# Mutational analysis of a nanobody designed against a ribosome silencing factor

The target was the ribosome silencing factor from *Marasmitruncus massiliensis*.

Target sequence: MNALTAIEKVHAVASMLNNKKAKDITAIEIKDLTTLGDYFIIASGSSSTQVKALCDAVEDGMTSLGFEPLRVEGYQSGMWVVLDYTEIIVHLFYEQTREFYSLERLWADAPKVALKLED

Starting nanobody sequence (numbered sequentially along the chain): QVQLQESGGGLVQPGGSLRLSCAASGRISSSDYSSWFRQAPGKEREFVAVASFADGRIFYADSVQGRFTVSRDDAKNTVYLQMNSLKPEDTAVYYCAIERVIGGVPIKTYWGQGTQVTVSS

Predicted complex (target, then binder):
Amino acid sequence: MNALTAIEKVHAVASMLNNKKAKDITAIEIKDLTTLGDYFIIASGSSSTQVKALCDAVEDGMTSLGFEPLRVEGYQSGMWVVLDYTEIIVHLFYEQTREFYSLERLWADAPKVALKLED
Amino acid sequence: QVQLQESGGGLVQPGGSLRLSCAASGRISSSDYSSWFRQAPGKEREFVAVASFADGRIFYADSVQGRFTVSRDDAKNTVYLQMNSLKPEDTAVYYCAIERVIGGVPIKTYWGQGTQVTVSS
């Protein structure tokens, strides 16, 4: 159960988000650019309520795989929620503020991870 | 590390104005964000506005766009919310917040204790 690699966790989280109809799911590799972690996974919800629901889904799915987050930040606001799983960091945005926060512009040089997501 | 105190709330008639203040003690970084939220009785805390300390960009919730204005006084370490054309639906406890961001990742949110705004005749 705890034998998953960081990239396998990225694909698992991306699938959990896709199953809950998250928008614009993107993963980027940051391990050569920072010490914060190895990957960001970034997605949007259409409302603060959906962002919280996406956070709950990731937490539940990761707990089922044997992983607990080091921390969860921003849940109460539902505007920018972060789940820190050490080597992977999940960013969940309310879609209307995603461009405002500009996270992806800050990390524009990071390689993207190819995701294969089912309808 | 950062303590926030809202003030300026009160009772006001529909169409009226109030200015809320959020006085911060402690260090605020240029990579941080300031924001305003509100919570009406029996409802979840609702986003009102967010501003970047780095470049001064501001984003408003649709429900307040054009009526509310965020500003700040860096010398006083204070953020303001000017509320105009107030409606009964704006009645809530208003909270200011500072999002501490390091390396493009929010690591902590500091919240004030809130100030009551009541809009009624």

All structures and binding changes described here came from computational predictions, and none was measured.

## P106N

The CDR3 mutation P106N improved predicted binding. The original proline lay against target W80 and V82, whereas the asparagine retained only W80. Elsewhere, nanobody Y33 and V101 gained contact with target W80, and nanobody V105 reached target I89. Because the mutated side chain itself gained nothing, the benefit may have come from removing the backbone constraint of proline and allowing the loop to settle differently. This mutant became the incumbent.

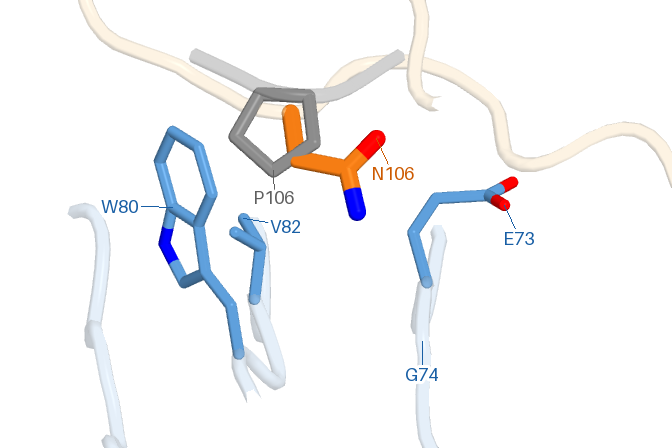
P106N near target E73, G74, W80 and V82, with the old side chain in gray, the new one in orange and target residues in blue. Throughout, dashed lines are the polar contacts of just the one model drawn; some don't hold up in repeat predictions, and the text doesn't count them.

## G104S

G104S, also in CDR3, was predicted to be harmful. Glycine and serine both made only marginal contact with the target around H91, L103, L106 and W107. Nanobody V105 exchanged target V82 for L36 and nanobody I107 gained target W80, but nanobody Y33 and V50 lost target W80 and Y101, respectively. The loop may have needed the small size or backbone freedom of glycine here. G104 was retained.

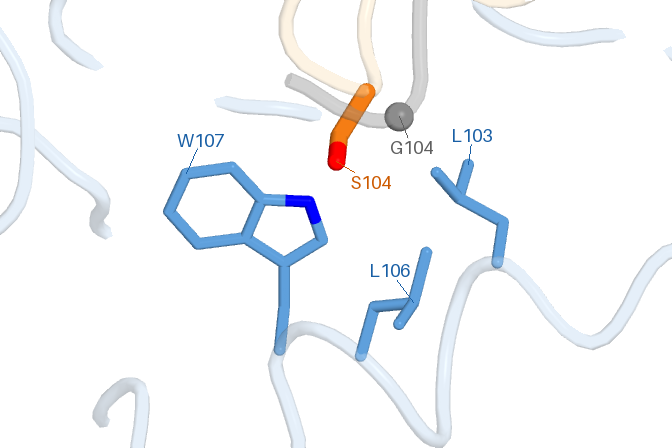
G104S beside target L103, L106 and W107.

## I107V

Predicted binding was essentially unchanged by I107V in CDR3. The isoleucine had formed a backbone hydrogen bond to target R71, while the valine only grazed target R71 and E73. Nanobody framework residue F47 also lost contact with target T97. These losses carried no evident cost, suggesting that either β-branched hydrophobic residue could serve at this position. The incumbent was kept.

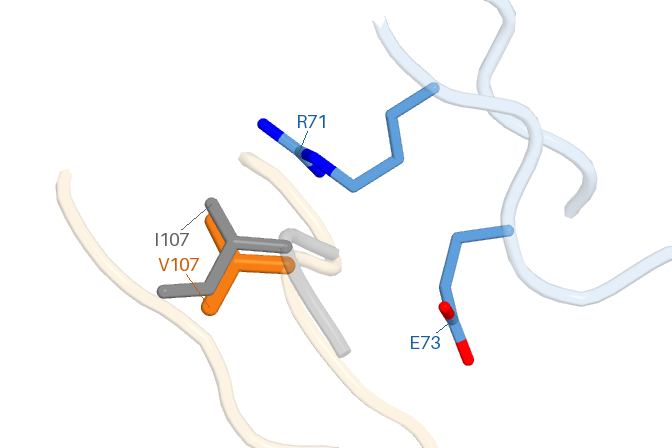
I107V with target R71 and E73.

## I102T

The CDR3 mutant I102T ranked level with the incumbent. Both side chains lay at the fringe of target L36, and no other contact changed. Such a peripheral position would have little hydrophobic burial to lose, which probably explains why a smaller, more polar residue was tolerated. The mutation was not adopted.

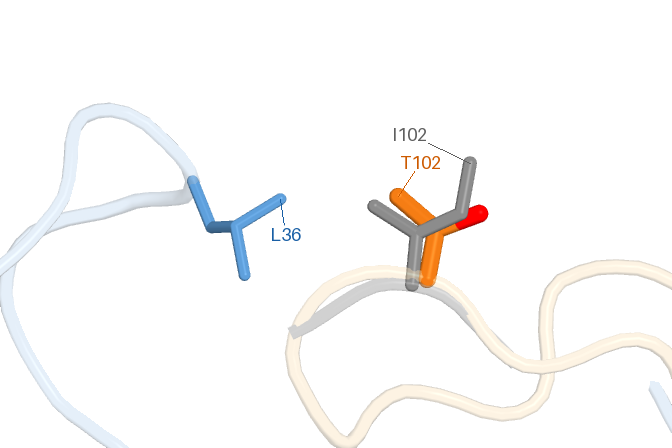
I102T near target L36.

## Y33W + E99Y

The double mutant Y33W + E99Y underperformed in silico. In CDR1, Y33 had contacted target W80, F100 and Y101 and hydrogen-bonded to the Y101 backbone. Tryptophan kept the F100 and Y101 contacts but lost W80 and the bond. In CDR3, E99 had touched and hydrogen-bonded to target Y101; tyrosine lay against W80 and Y101 without that bond. Nanobody T109 gained a hydrogen bond to target E73, and nanobody V105 lost target I89.

Lost polar contacts or crowding by the enlarged side chains could have been responsible, but the effects of the mutations could not be separated. Neither was carried forward.

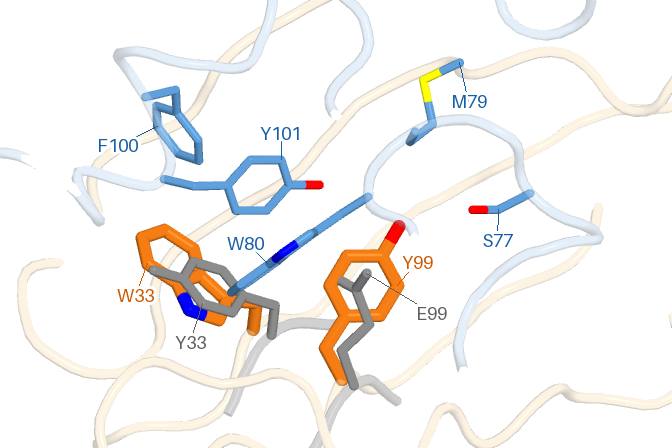
Y33W + E99Y among target S77, M79, W80, F100 and Y101.

## I107V + T109Y

Combining I107V and T109Y in CDR3 was expected to enhance affinity. V107 kept the backbone hydrogen bond to target R71 and added nonpolar contact with that residue. Y109 preserved the threonine's backbone bond to target E73, extended over target G74 and S77, and hydrogen-bonded to S77. Nanobody Y33 lost its contact with target W80.

Since I107V alone had been neutral in the same background, T109Y was the likely source of the gain, although cooperation between them remained possible. Tyrosine offers a flat ring and a distal hydroxyl, a plausible match for a patch of small, partly polar residues. The double mutant became the incumbent.

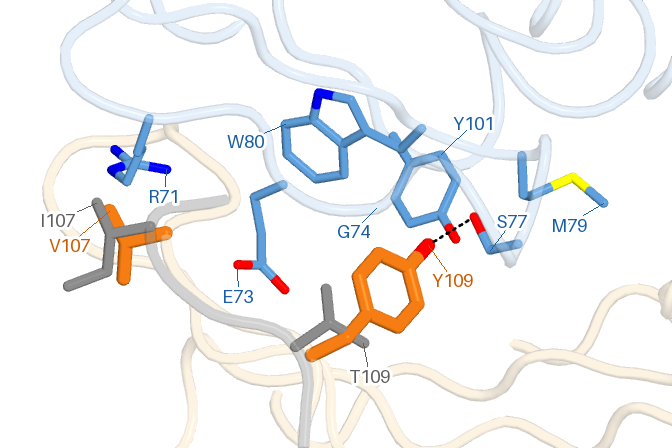
I107V + T109Y with target R71, E73, G74, S77, M79, W80 and Y101.

## G103I

G103I in CDR3 was predicted to be harmless, though it brought no advantage. The glycine had only skirted target L36 and W107, whereas isoleucine rested against L36. Nanobody G104 and V105 gained backbone hydrogen bonds to target W107 and H91, respectively, and V105 also contacted W107. However, V105 lost its packing with target V82 and H91, and nanobody N106 lost a hydrogen bond to the backbone of target W80. Gains and losses appeared to cancel, and G103 was retained.

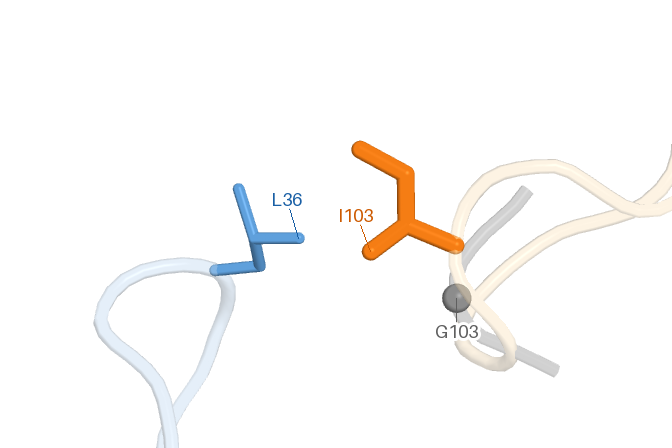
G103I next to target L36.

## F59R

The CDR2 mutation F59R reduced predicted binding. The phenylalanine ring had covered target Q96, T97 and F100. Arginine still contacted F100 and hydrogen-bonded to both the side chain and backbone of Q96, but no longer lay against Q96 or T97. Nanobody V50 gained target M79, and CDR3 showed much the same exchange of contacts as in the neutral G103I mutant. The penalty therefore probably arose at position 59, where new hydrogen bonds seemed a poor substitute for an aromatic surface. The mutant was discarded.

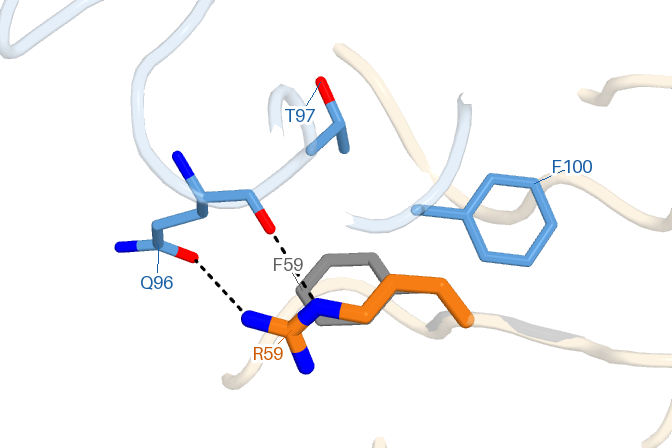
F59R facing target Q96, T97 and F100.

## Y109K

With Y109K, the design ranked far lower than the incumbent. Lysine maintained both the backbone hydrogen bond to target E73 and a hydrogen bond to target S77, but the ring's contact with G74 and S77 disappeared. Hydrogen bonding alone was thus apparently insufficient at this CDR3 position, and a flexible, charged chain could not replace the broad face of tyrosine. Y109 remained in place.

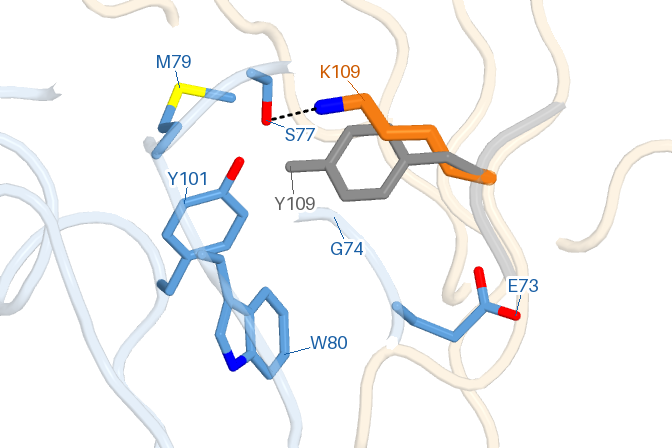
Y109K with target E73, G74, S77, M79, W80 and Y101.

## Y33I + Y109H

Y33I + Y109H was expected to reduce affinity sharply. In CDR1, isoleucine retained target F100 but lost both the contact with Y101 and the hydrogen bond to its backbone. Nanobody V50 lost target Y101 as well. In CDR3, histidine kept the backbone bond to target E73 and the G74 contact, and added a further bond to E73, but it no longer engaged S77. Each replacement was shorter than tyrosine and reached less of its site, so either or both could have caused the decline. Both were rejected.

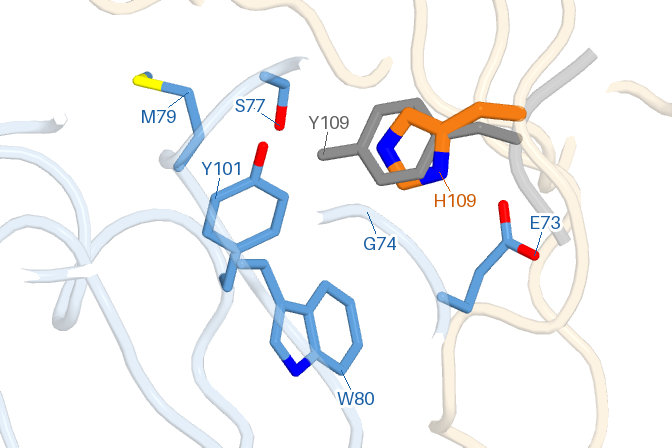
Y109H, one mutation of the pair, with target E73, G74, S77, M79, W80 and Y101.

## N106W

The CDR3 mutant N106W outperformed the incumbent in silico. Asparagine had contacted target W80 and hydrogen-bonded to its backbone, whereas tryptophan lay against target R71. Nanobody G104 and V105 gained backbone bonds to target W107 and H91, respectively, and V105 traded its packing with V82 and H91 for W107.

Similar shifts had accompanied the neutral G103I and the unfavorable F59R, so they were unlikely to explain the gain. A more plausible cause was the large indole, which can cover the aliphatic stem or guanidinium plane of an arginine. N106W was carried forward.

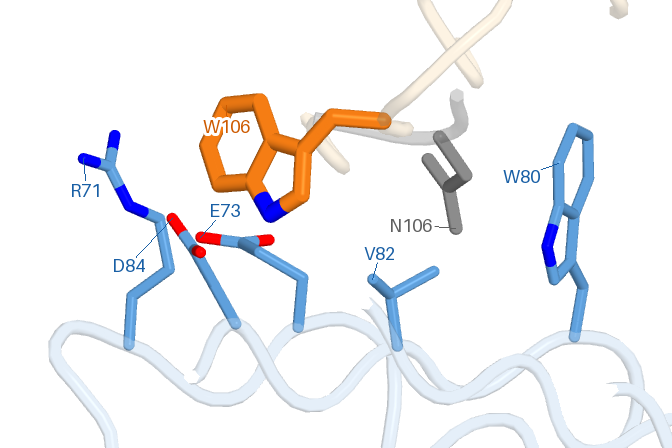
N106W among target R71, E73, W80, V82 and D84.

## V101A

V101A made no appreciable difference to predicted binding. The CDR3 valine had rested against target W80, which the shorter alanine scarcely reached. No other contacts changed, implying that this hydrophobic contact contributed little. The incumbent kept V101.

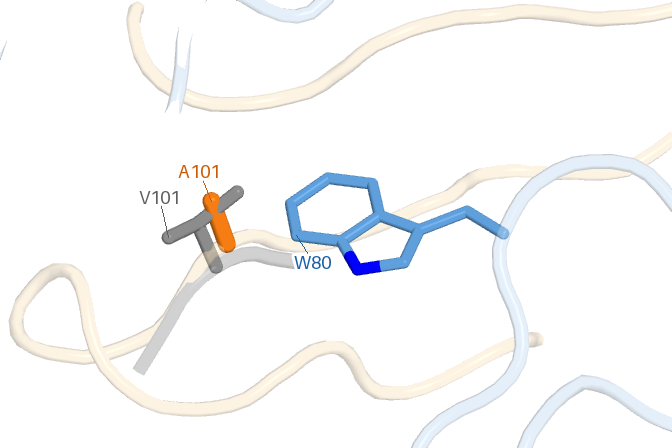
V101A beside target W80.

## R57I + G103I

The pair R57I + G103I ranked lower. In CDR2, isoleucine preserved the arginine's contact with target F100 but could not reproduce its hydrogen bond to the F100 backbone. In CDR3, I103 again met target L36. Nanobody V105 lost target I89, and nanobody K108 lost its salt bridge with target E73.

G103I had been neutral in an earlier incumbent, which made R57I the likelier cause. The background had since changed, however, and a contribution from the altered CDR3 could not be excluded. Neither mutation was kept.

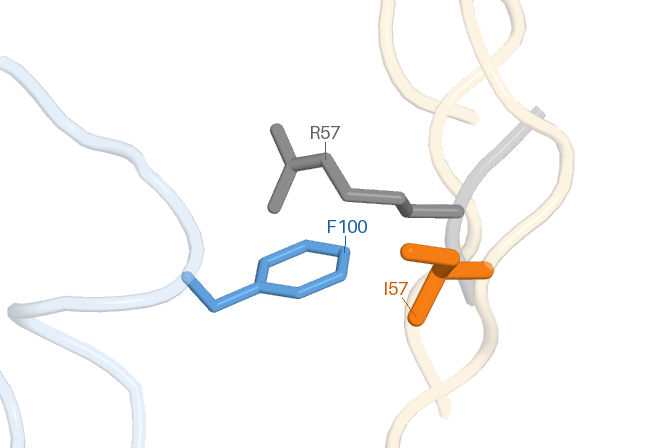
R57I, one mutation of the pair, against target F100.

## W106L + K108R

The CDR3 double mutant W106L + K108R performed on a par with the incumbent in silico. Leucine contacted target D84 and I89 in place of the tryptophan's R71. R108 preserved the lysine's salt bridge with target E73 and lay closely against that residue, but also brought its positive charge near target R71. Position 106 may therefore accept more than one large hydrophobic side chain, although opposing effects of the two mutations could have been hidden. The incumbent was unchanged.

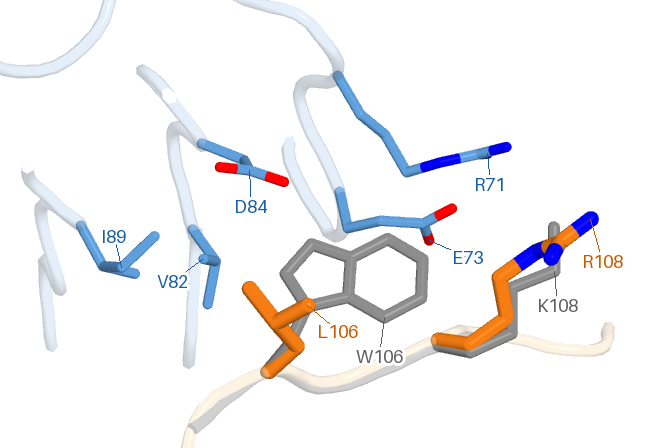
W106L + K108R with target R71, E73, V82, D84 and I89.

## E99V

E99V in CDR3 was predicted to be helpful. The glutamate had contacted and hydrogen-bonded to target Y101, while valine made only glancing contact with target W80. The contacts did not explain the improvement. One possibility was that holding a carboxylate near these aromatic residues cost more in desolvation than the hydrogen bond returned. The earlier E99Y also removed the charge, but it was bulkier and was confounded by Y33W. The valine mutant became the incumbent.

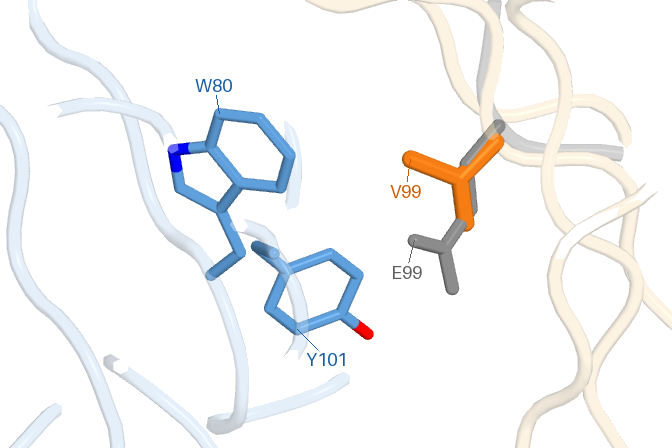
E99V near target W80 and Y101.

## Y33L

Predicted binding was reduced by Y33L in CDR1. Leucine still contacted target F100 and Y101, but the hydrogen bond to the Y101 backbone was lost, as was the contact between nanobody V50 and target Y101. The tryptophan and isoleucine variants had also lacked this bond, although each had carried a second mutation. This single mutant supported the inference that the site favored the combined ring and hydroxyl of tyrosine. Y33 was retained.

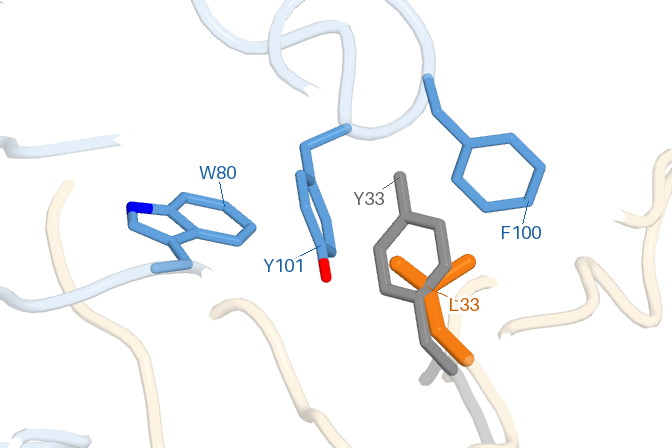
Y33L with target W80, F100 and Y101.

## Final design and target preferences

The best design carried E99V + P106W + I107V + T109Y relative to the starting nanobody, with position 106 having passed through asparagine. It ranked far higher than the start, and its interface was predicted with confidence.

Final nanobody sequence: QVQLQESGGGLVQPGGSLRLSCAASGRISSSDYSSWFRQAPGKEREFVAVASFADGRIFYADSVQGRFTVSRDDAKNTVYLQMNSLKPEDTAVYYCAIVRVIGGVWVKYYWGQGTQVTVSS

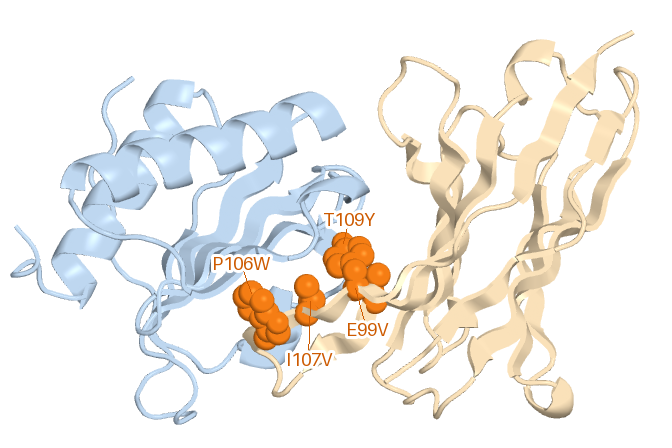
The final complex, with the target in pale blue, the nanobody in pale orange and side chains that differ from the start as orange spheres.

In the final model, nanobody Y33, V50, R57 and F59 gathered around target F100 and its neighbors. CDR3 ran across the target's strands, with W106 contacting R71, E73, V82 and D84, and V107 contacting E73, W80 and V82. Nanobody G104 and V105 made backbone hydrogen bonds to target W107 and H91, and nanobody K108 paired with target E73. Framework residues F37, E44, R45, F47 and W111, none of which was mutated, engaged target K52, Q76, S77 and M79.

The predictions favored tyrosine at nanobody position 109, to cover target G74 and S77, and at 33, to contact target F100 and Y101 and bond to the Y101 backbone. They also favored an aromatic ring at 59, a large hydrophobic residue at 106, a small uncharged residue at 99, glycine at 104 and, less certainly, arginine at 57. Positions 101, 102, 103 and 107 tolerated the replacements tried. The changes to avoid, according to the predictions, were enlarging G104, replacing Y33 with an aliphatic residue, and trading the rings at 59 or 109 for flexible, charged side chains, even when those side chains formed hydrogen bonds.